The binder, a nanobody, covered a patch of helix and neighbouring strands on a DUF3343 domain-containing protein from an Oscillospiraceae bacterium. This surface mixed hydrophobic side chains with polar and charged ones, and took in the target's C-terminal tail.

Target sequence: MDFAIIAFSSSTAANRLKKLALERNFYGVTIQQTPRALSQNGCSYSIRCPISTLTGLLGLADSYGVTHGYVYRESVDAAGRTFYQRMS

Starting nanobody: QVQLVETGGGLVQAGGSLRLSCAASGRYFFLYAMAWFRQAPGTEREFVALINLLDSTKYADSVKGRFVISRDNDKNMAYLQMNSLKSEDTAIYYCGARAGFDNRGLTKESAYDYWGQGTQVTVSS

Co-folded model of the target and the binder:
């Protein structure tokens, strides 16, 4: 299963979206430090979620005016190494 | 929620190439599966190619190896590169879009919620 990483420049915005998501029964949504490979341009906070929930989560962010940075896909290759591809 | 406009159609000789573009307006284009369908007179729209939001592609057997679908999420564009064109490829080509990760039935016209107006491709022999 692949995951999505939603970058944020503030923990307040990330926490807001996570709270909204929990209230709407989203599952598997966590806040973490932005992976080192992705921490360009000051987005130190991230939400990690199952890739299948991404559309709903971004719809929620849009509905409530929660600002976010770039969105990435997190994948694991055959050797078990994590890699990222920007989606947005 | 999304508006689609196709461009790049025209008249081309058999064996030639043409590149169709689908410009999307609207937010979160990268969350859409995109597809090309085509319709010749007196027929139903038939599936040509799709690219889902994870960049996985699928092609109709009749175009496999000749057509390449792609997308550019920074520019909100989907493309169809059509090579080795045949007279049988003559049709109106439509760009379709569907939001979300439901991958069931993406080769079916009914899977797509948004459509452009179409662009005519005519292949002369």
């Amino acid at each position: 299963m692949d995951f999505a990483i939603i970058a944020f420049s503030s923990s307040t915005a990330a926490n807001r979206l996570k709270k909204l998501a929990l209230e709407r029964n989203f599952y598997g949504v966590t806040i973490q430090q932005t992976p080192r490979a992705l921490s360009q341009n000051g987005c130190s906070y991230s939400i990690r979620c199952p890739i299948s929930t991404l559309t709903g989560l971004l719809g929620l962010a849009d509905s409530y005016g929660v600002t976010h940075g770039y969105v990435y896909r997190e994948s694991v290759d055959a050797a078990g190494r994590t890699f990222y591809q920007r989606m947005s | 929620q999304v508006q689609l406009v196709e461009t790049g159609g025209g008249l081309v000789q058999a064996g030639g190439s043409l590149r169709l573009s689908c410009a999307a307006s609207g937010r979160y284009f990268f969350l859409y599966a995109m597809a090309w369908f085509r319709q010749a007179p007196g027929t139903e729209r038939e599936f040509v190619a799709l690219i889902n939001l994870l960049d996985s592609t699928k092609y109709a057997d009749s175009v496999k190896g000749r057509f390449v679908i792609s997308r550019d999420n920074d520019k909100n564009m989907a493309y169809l590169q059509m090579n080795s064109l045949k007279s049988e490829d003559t049709a109106i080509y439509y760009c379709g879009a569907r939001a979300g990760f439901d991958n069931r039935g993406l080769t079916k016209e009914s899977a797509y919620d948004y459509w452009g107006q179409g662009t005519q491709v005519t292949v002369s022999s």

Residues are numbered sequentially along each chain, without an antibody numbering scheme. Every structure and every effect on binding was computed rather than measured.

At the start, the binder's first loop, CDR1, laid Tyr28, Phe30 and Leu31 around target Leu58. Binder Leu54 in CDR2 and Phe101 in CDR3 both met target Ile51. Each round changed the reference, meaning the best binder so far, and changes were carried forward only where stated.

## Round 1: positions 30 and 54

With tyrosine in place of Phe30 and glycine in place of binder Leu54, the predicted interaction was weakened. Phe30 had nestled against target Leu58, Val71, Met87 and Ser88, and the leucine against target Ile51 and Arg73. The variant could not be placed reliably, and either the added hydroxyl or the lost side chain could have been responsible.

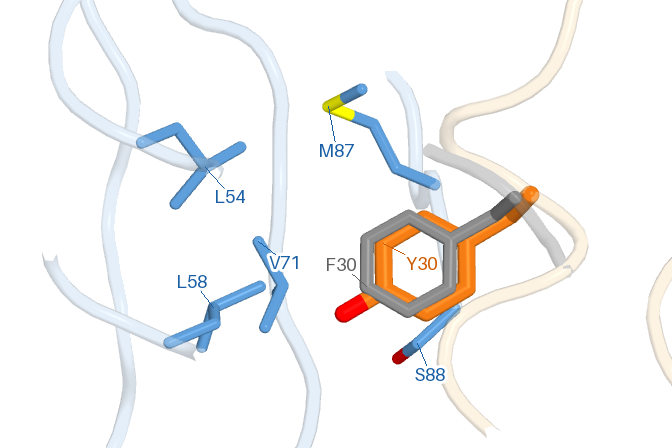
Tyrosine (orange) in place of Phe30 (gray), with target Leu58, Val71, Met87 and Ser88 in blue. Only one of the repeated predictions is pictured each time, with dashes for its possible hydrogen bonds; the text counts only contacts that most of the models share.

## Round 2: positions 28 and 101

Glutamine in place of Tyr28, with alanine in place of Phe101, was predicted to bind more weakly than the reference. Tyr28 had touched target Leu58 and Asp62 and hydrogen-bonded to His68, while Phe101 had covered target Ile51, Ser52 and Leu54. The new contacts were uncertain, and the two effects could not be separated.

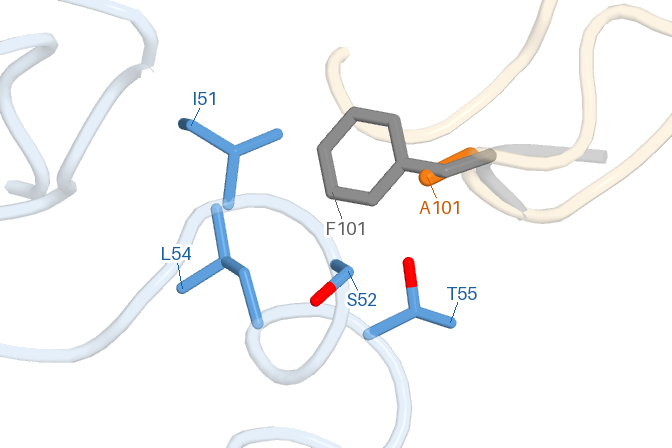
Alanine in place of Phe101, near target Ile51, Ser52 and Leu54.

## Round 3: positions 53 and 99

Checked in silico, isoleucine in place of Leu53 plus arginine in place of Ala99 looked like an upgrade. Position 53 in CDR2 only grazed target Met87, before and after. In CDR3, arginine reached target Thr55, whereas alanine had lacked a steady partner. That longer reach may have helped, though neither change was tested alone. Both entered the reference.

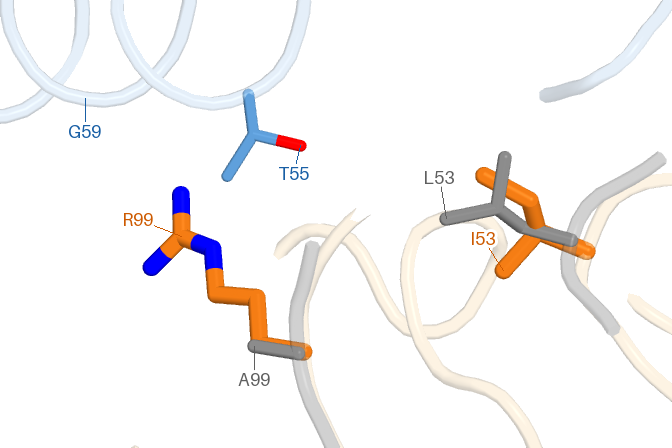
Arginine in place of Ala99 and isoleucine in place of Leu53, with target Thr55 and Gly59.

## Round 4: position 101

With isoleucine in place of Phe101, the modelled interaction was roughly preserved. The ring had contacted target Ile51 and Leu54; isoleucine met Ile51 and Ser52, and binder Leu54 gained a backbone hydrogen bond to target Arg73. An aromatic ring seemed dispensable here.

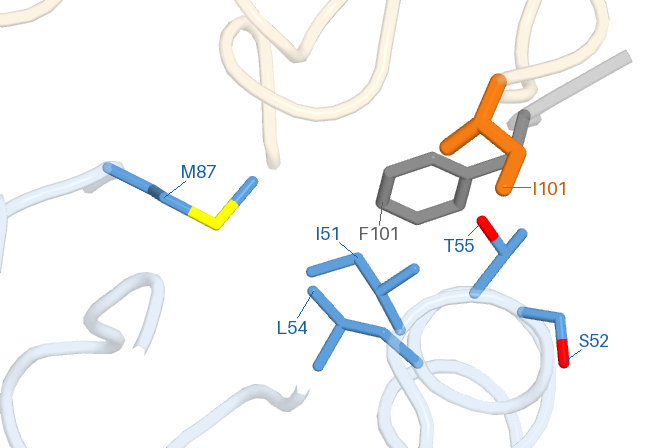
Isoleucine in place of Phe101, near target Ile51, Ser52 and Leu54.

## Round 5: position 31

Against the reference, histidine in place of Leu31 gave far weaker predicted binding. Leucine had rested on Leu54, Thr55 and Leu58 of the target helix. No dependable arrangement emerged with histidine, whose polar ring probably suited this largely greasy spot poorly.

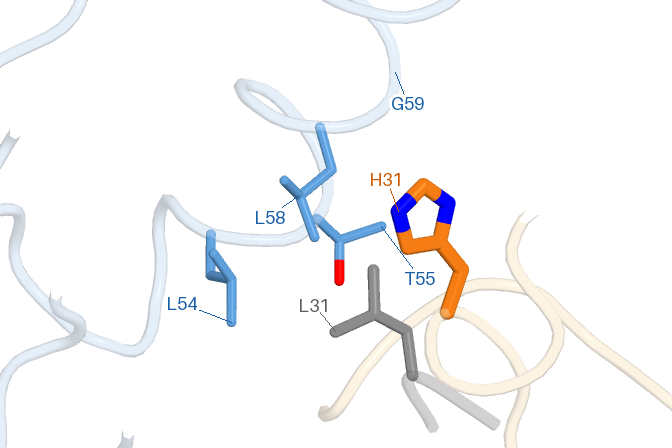
Histidine in place of Leu31, beside target Leu54, Thr55 and Leu58.

## Round 6: position 30

Leucine in place of Phe30 looked like a major downgrade in silico. The new contacts were unresolved, but leucine, although hydrophobic, may have been unable to span target Leu58, Val71, Met87 and Ser88 as the flat ring had.

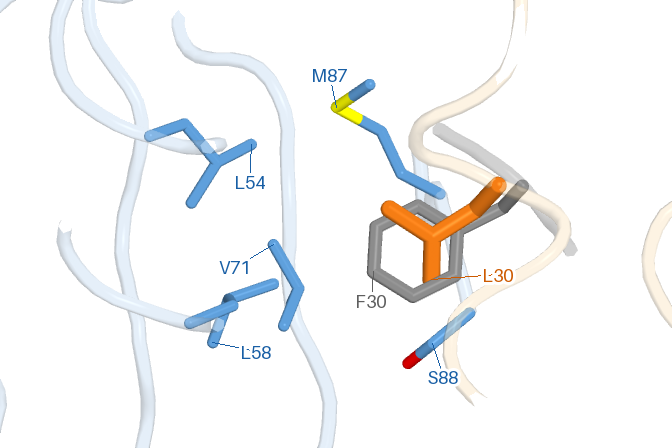
Leucine in place of Phe30, among target Leu58, Val71 and Met87.

## Round 7: position 100

With isoleucine in place of Gly100, the computed interaction was weakened. This CDR3 glycine had only brushed target Thr55, and the variant's placement was uncertain. A branched side chain might have crowded or stiffened the loop, but the contacts gave no answer.

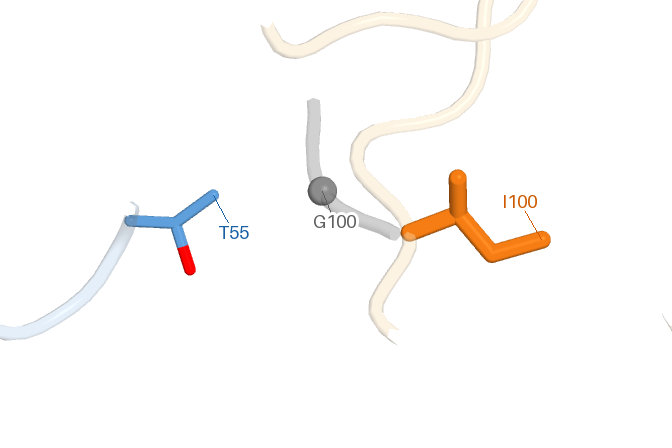
Isoleucine in place of Gly100, beside target Thr55.

## Round 8: positions 30 and 99

Alanine in place of Phe30, with methionine in place of Arg99, was expected to bind far more weakly than the reference. The pair removed both the ring lying on target Leu58 and Val71 and the arginine touching target Thr55. No trustworthy pose remained, and each change's share was unknown.

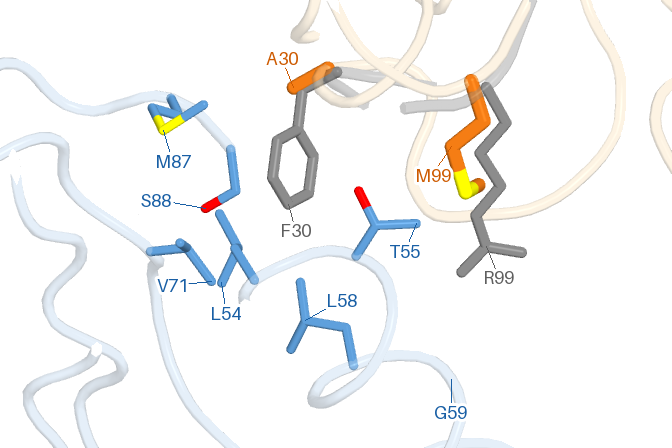
Methionine in place of Arg99 and alanine in place of Phe30, overlaid on the earlier pose near target Thr55, Leu58 and Val71.

## Round 9: position 31

In silico, tryptophan in place of Leu31 looked like a steep downgrade. Leucine's fit against target Leu54, Thr55 and Leu58 gave way to an undetermined pose. Together with histidine, this suggested a site unsuited to rigid rings.

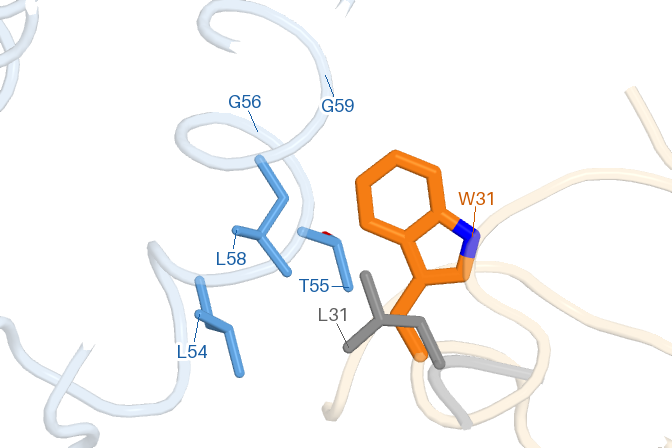
Tryptophan in place of Leu31, beside target Leu54, Thr55 and Leu58.

## Round 10: position 28

With glutamate in place of Tyr28, the predicted interaction was greatly weakened. Tyrosine had lain against target Asp62, so a negative charge here may have been repelled, although the variant's geometry was too uncertain to show it.

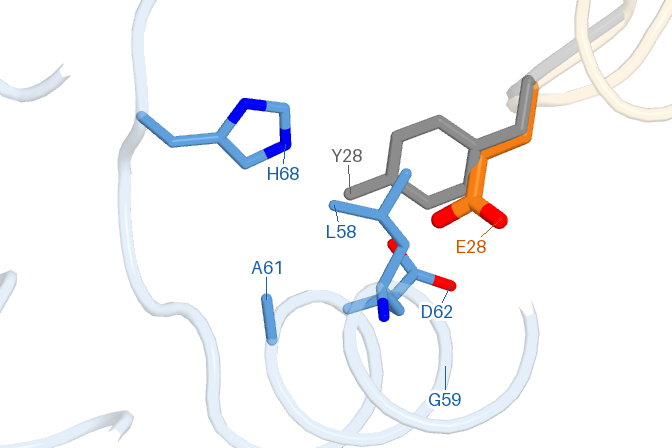
Glutamate in place of Tyr28, overlaid on the earlier pose near target Asp62 and His68.

## Round 11: position 30

Compared with the reference, serine in place of Phe30 gave much weaker computed binding. The complex was poorly defined. Small, polar serine presumably could not replace the ring's cover over target Leu58, Val71 and Met87.

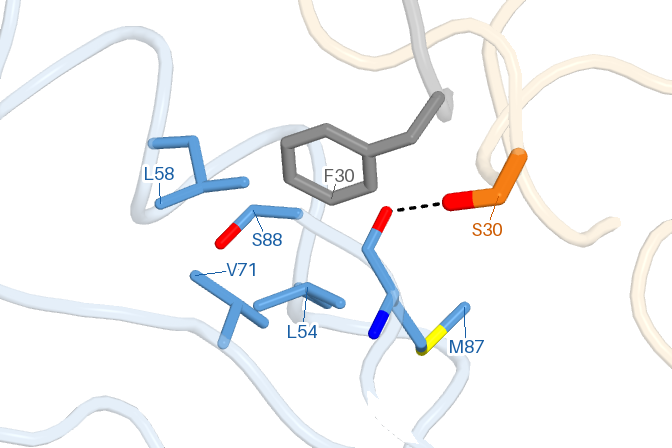
Serine in place of Phe30, among target Leu58, Val71 and Met87.

## Round 12: position 54

Glutamine in place of binder Leu54 looked like a large downgrade when modelled. Leucine had leaned on target Arg73, and arginine offers a hydrocarbon stem as well as a charged tip. A polar amide may have packed there less well, but no reliable pose confirmed this.

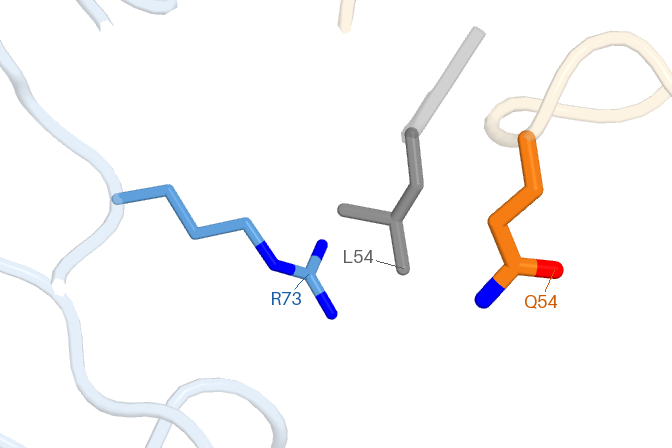
Glutamine in place of binder Leu54, beside target Arg73.

## Round 13: position 28

With aspartate in place of Tyr28, the modelled interaction was sharply weakened. Nothing definite replaced tyrosine's contacts with target Leu58, Asp62 and His68. As with glutamate, repulsion from Asp62 was a plausible cause.

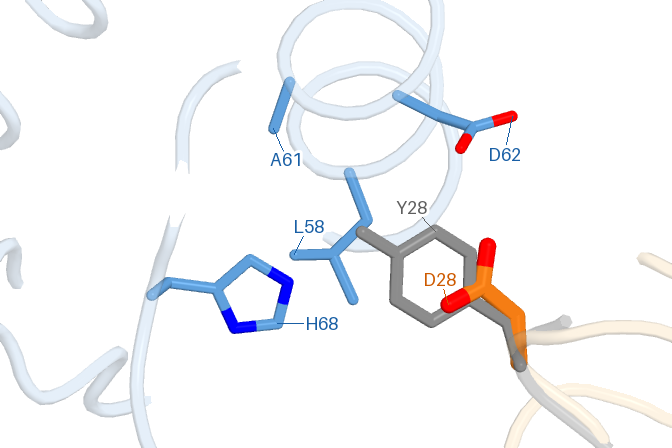
Aspartate in place of Tyr28, overlaid on the earlier pose near target Asp62 and His68.

## Round 14: position 28

Tryptophan in place of Tyr28 was predicted to bind more weakly than the reference. Its position was unclear, but the larger ring may have fitted awkwardly, and it lacked tyrosine's hydroxyl, a likely partner for target His68.

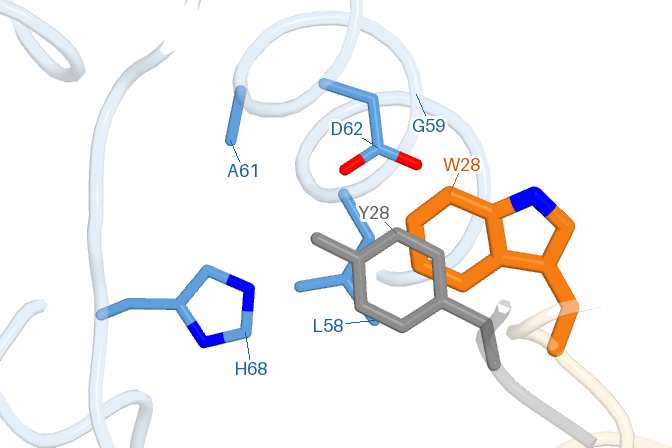
Tryptophan in place of Tyr28, near target Leu58, Asp62 and His68.

## Round 15: position 28

Checked in silico, glutamine alone in place of Tyr28 looked like a major upgrade. It kept the packing against target Leu58 and Asp62 and traded the hydrogen bond to His68 for one to the Leu58 backbone, while binder Phe101 lost touch with target Leu54. A slim, neutral amide probably suited this spot because it could donate a hydrogen bond without repelling Asp62.

Glutamine joined the reference. In hindsight, suspicion for round 2 fell on alanine at 101, although positions 53 and 99 had also differed then.

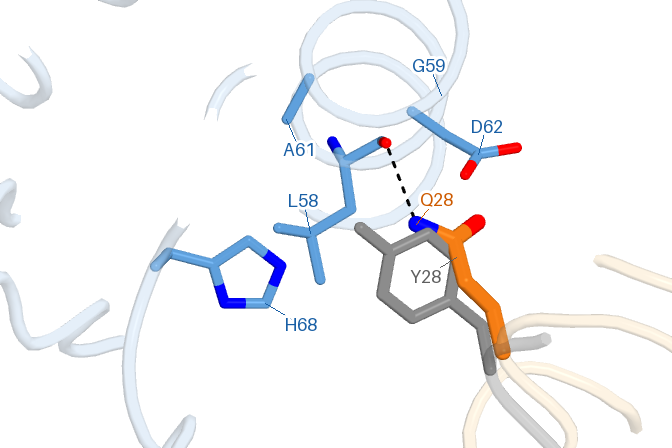
Glutamine in place of Tyr28, near target Leu58, Asp62 and His68.

## Round 16: positions 99 and 101

With leucine in place of both Arg99 and Phe101, the predicted interaction was weakened. In the reference, Arg99 now hydrogen-bonded to the backbone of target Thr55, whereas leucine merely rested against that residue. Position 101 still met target Ile51 and Ser52, and binder Leu54 gained a backbone hydrogen bond to target Arg73.

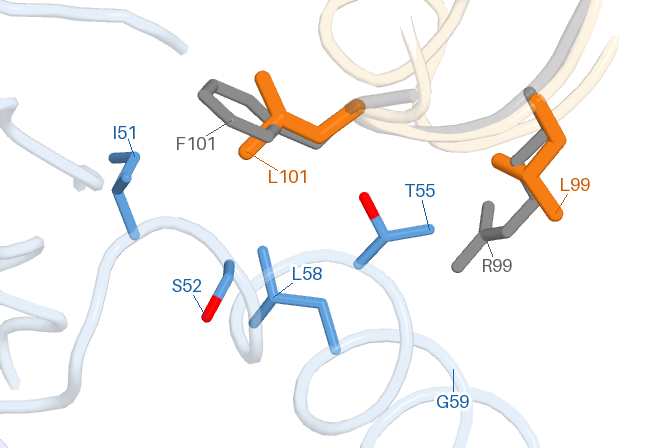
Leucine in place of both Arg99 and Phe101, near target Ile51, Ser52 and Thr55.

## Round 17: position 101

Leucine alone in place of Phe101 was predicted to bind more tightly than the reference, and was kept. It retained target Ile51 but lost Ser52, so the contacts did not explain the gain. The result did trace the previous round's loss to replacing Arg99, perhaps through its hydrogen bond.

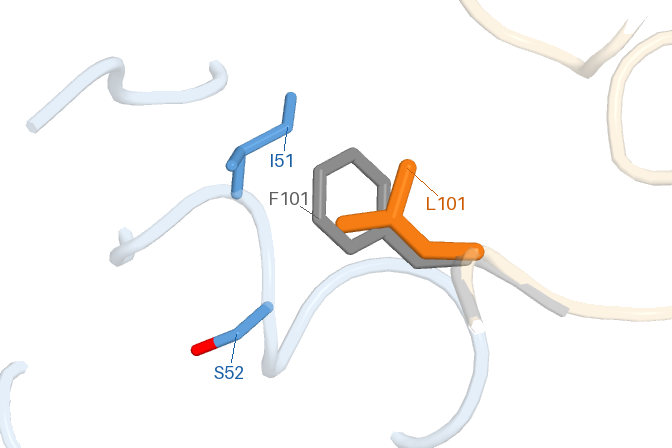
Leucine in place of Phe101, beside target Ile51 and Ser52.

## Round 18: position 54

Tyrosine in place of binder Leu54 looked like a severe downgrade in silico. Leucine had touched target Ile51 and Arg73, but tyrosine kept only Arg73. Binder Leu31 also lost target Leu54, while binder Leu101 gained target Ser52, suggesting that the bulkier ring had shifted the interface.

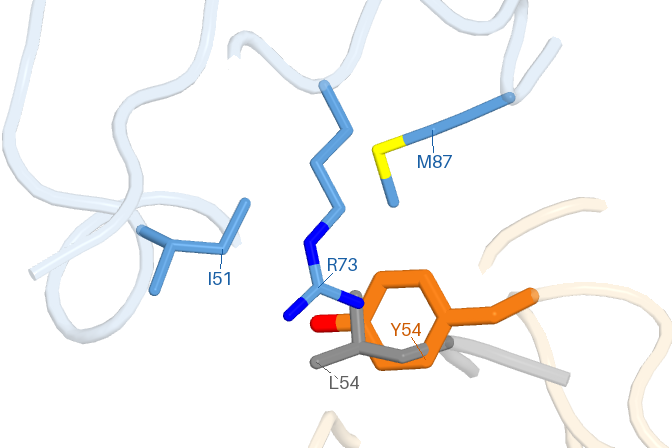
Tyrosine in place of binder Leu54, near target Ile51, Arg73 and Met87.

## What the predictions favored

The best design carried Gln28, Ile53, Arg99 and Leu101, and its predicted binding was far better than that of the starting nanobody.

Final nanobody: QVQLVETGGGLVQAGGSLRLSCAASGRQFFLYAMAWFRQAPGTEREFVALINILDSTKYADSVKGRFVISRDNDKNMAYLQMNSLKSEDTAIYYCGARRGLDNRGLTKESAYDYWGQGTQVTVSS

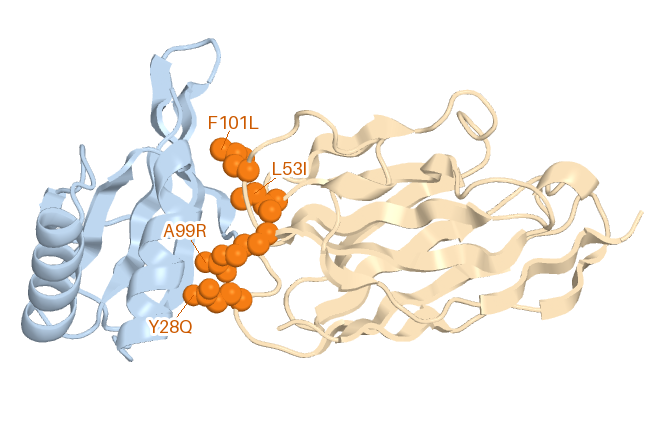
The final complex, with the target pale blue, the binder pale orange and the changed side chains as orange spheres.

The predictions favored a closely fitted hydrophobic core: binder Phe30 against target Leu58, Val71 and Met87, binder Leu31 on the helix, and binder Leu54 across target Ile51 and Arg73. At binder position 101, also on Ile51, leucine was preferred to phenylalanine.

Around that core, they favored hydrogen-bond donors able to reach the target backbone, with Gln28 bonding to target Leu58 and Arg99 to target Thr55. Salt bridges from binder Arg27 and Asp74 to target Asp62 and Arg86, respectively, and a hydrogen bond from binder Asn73 to the backbone of target Met87 completed the interface, though these were never tested.

On the binder, the predictions argued against acids or tryptophan at 28, smaller side chains at 30, rings at 31, glutamine or tyrosine at 54, leucine at 99, and a bulky replacement such as isoleucine for Gly100.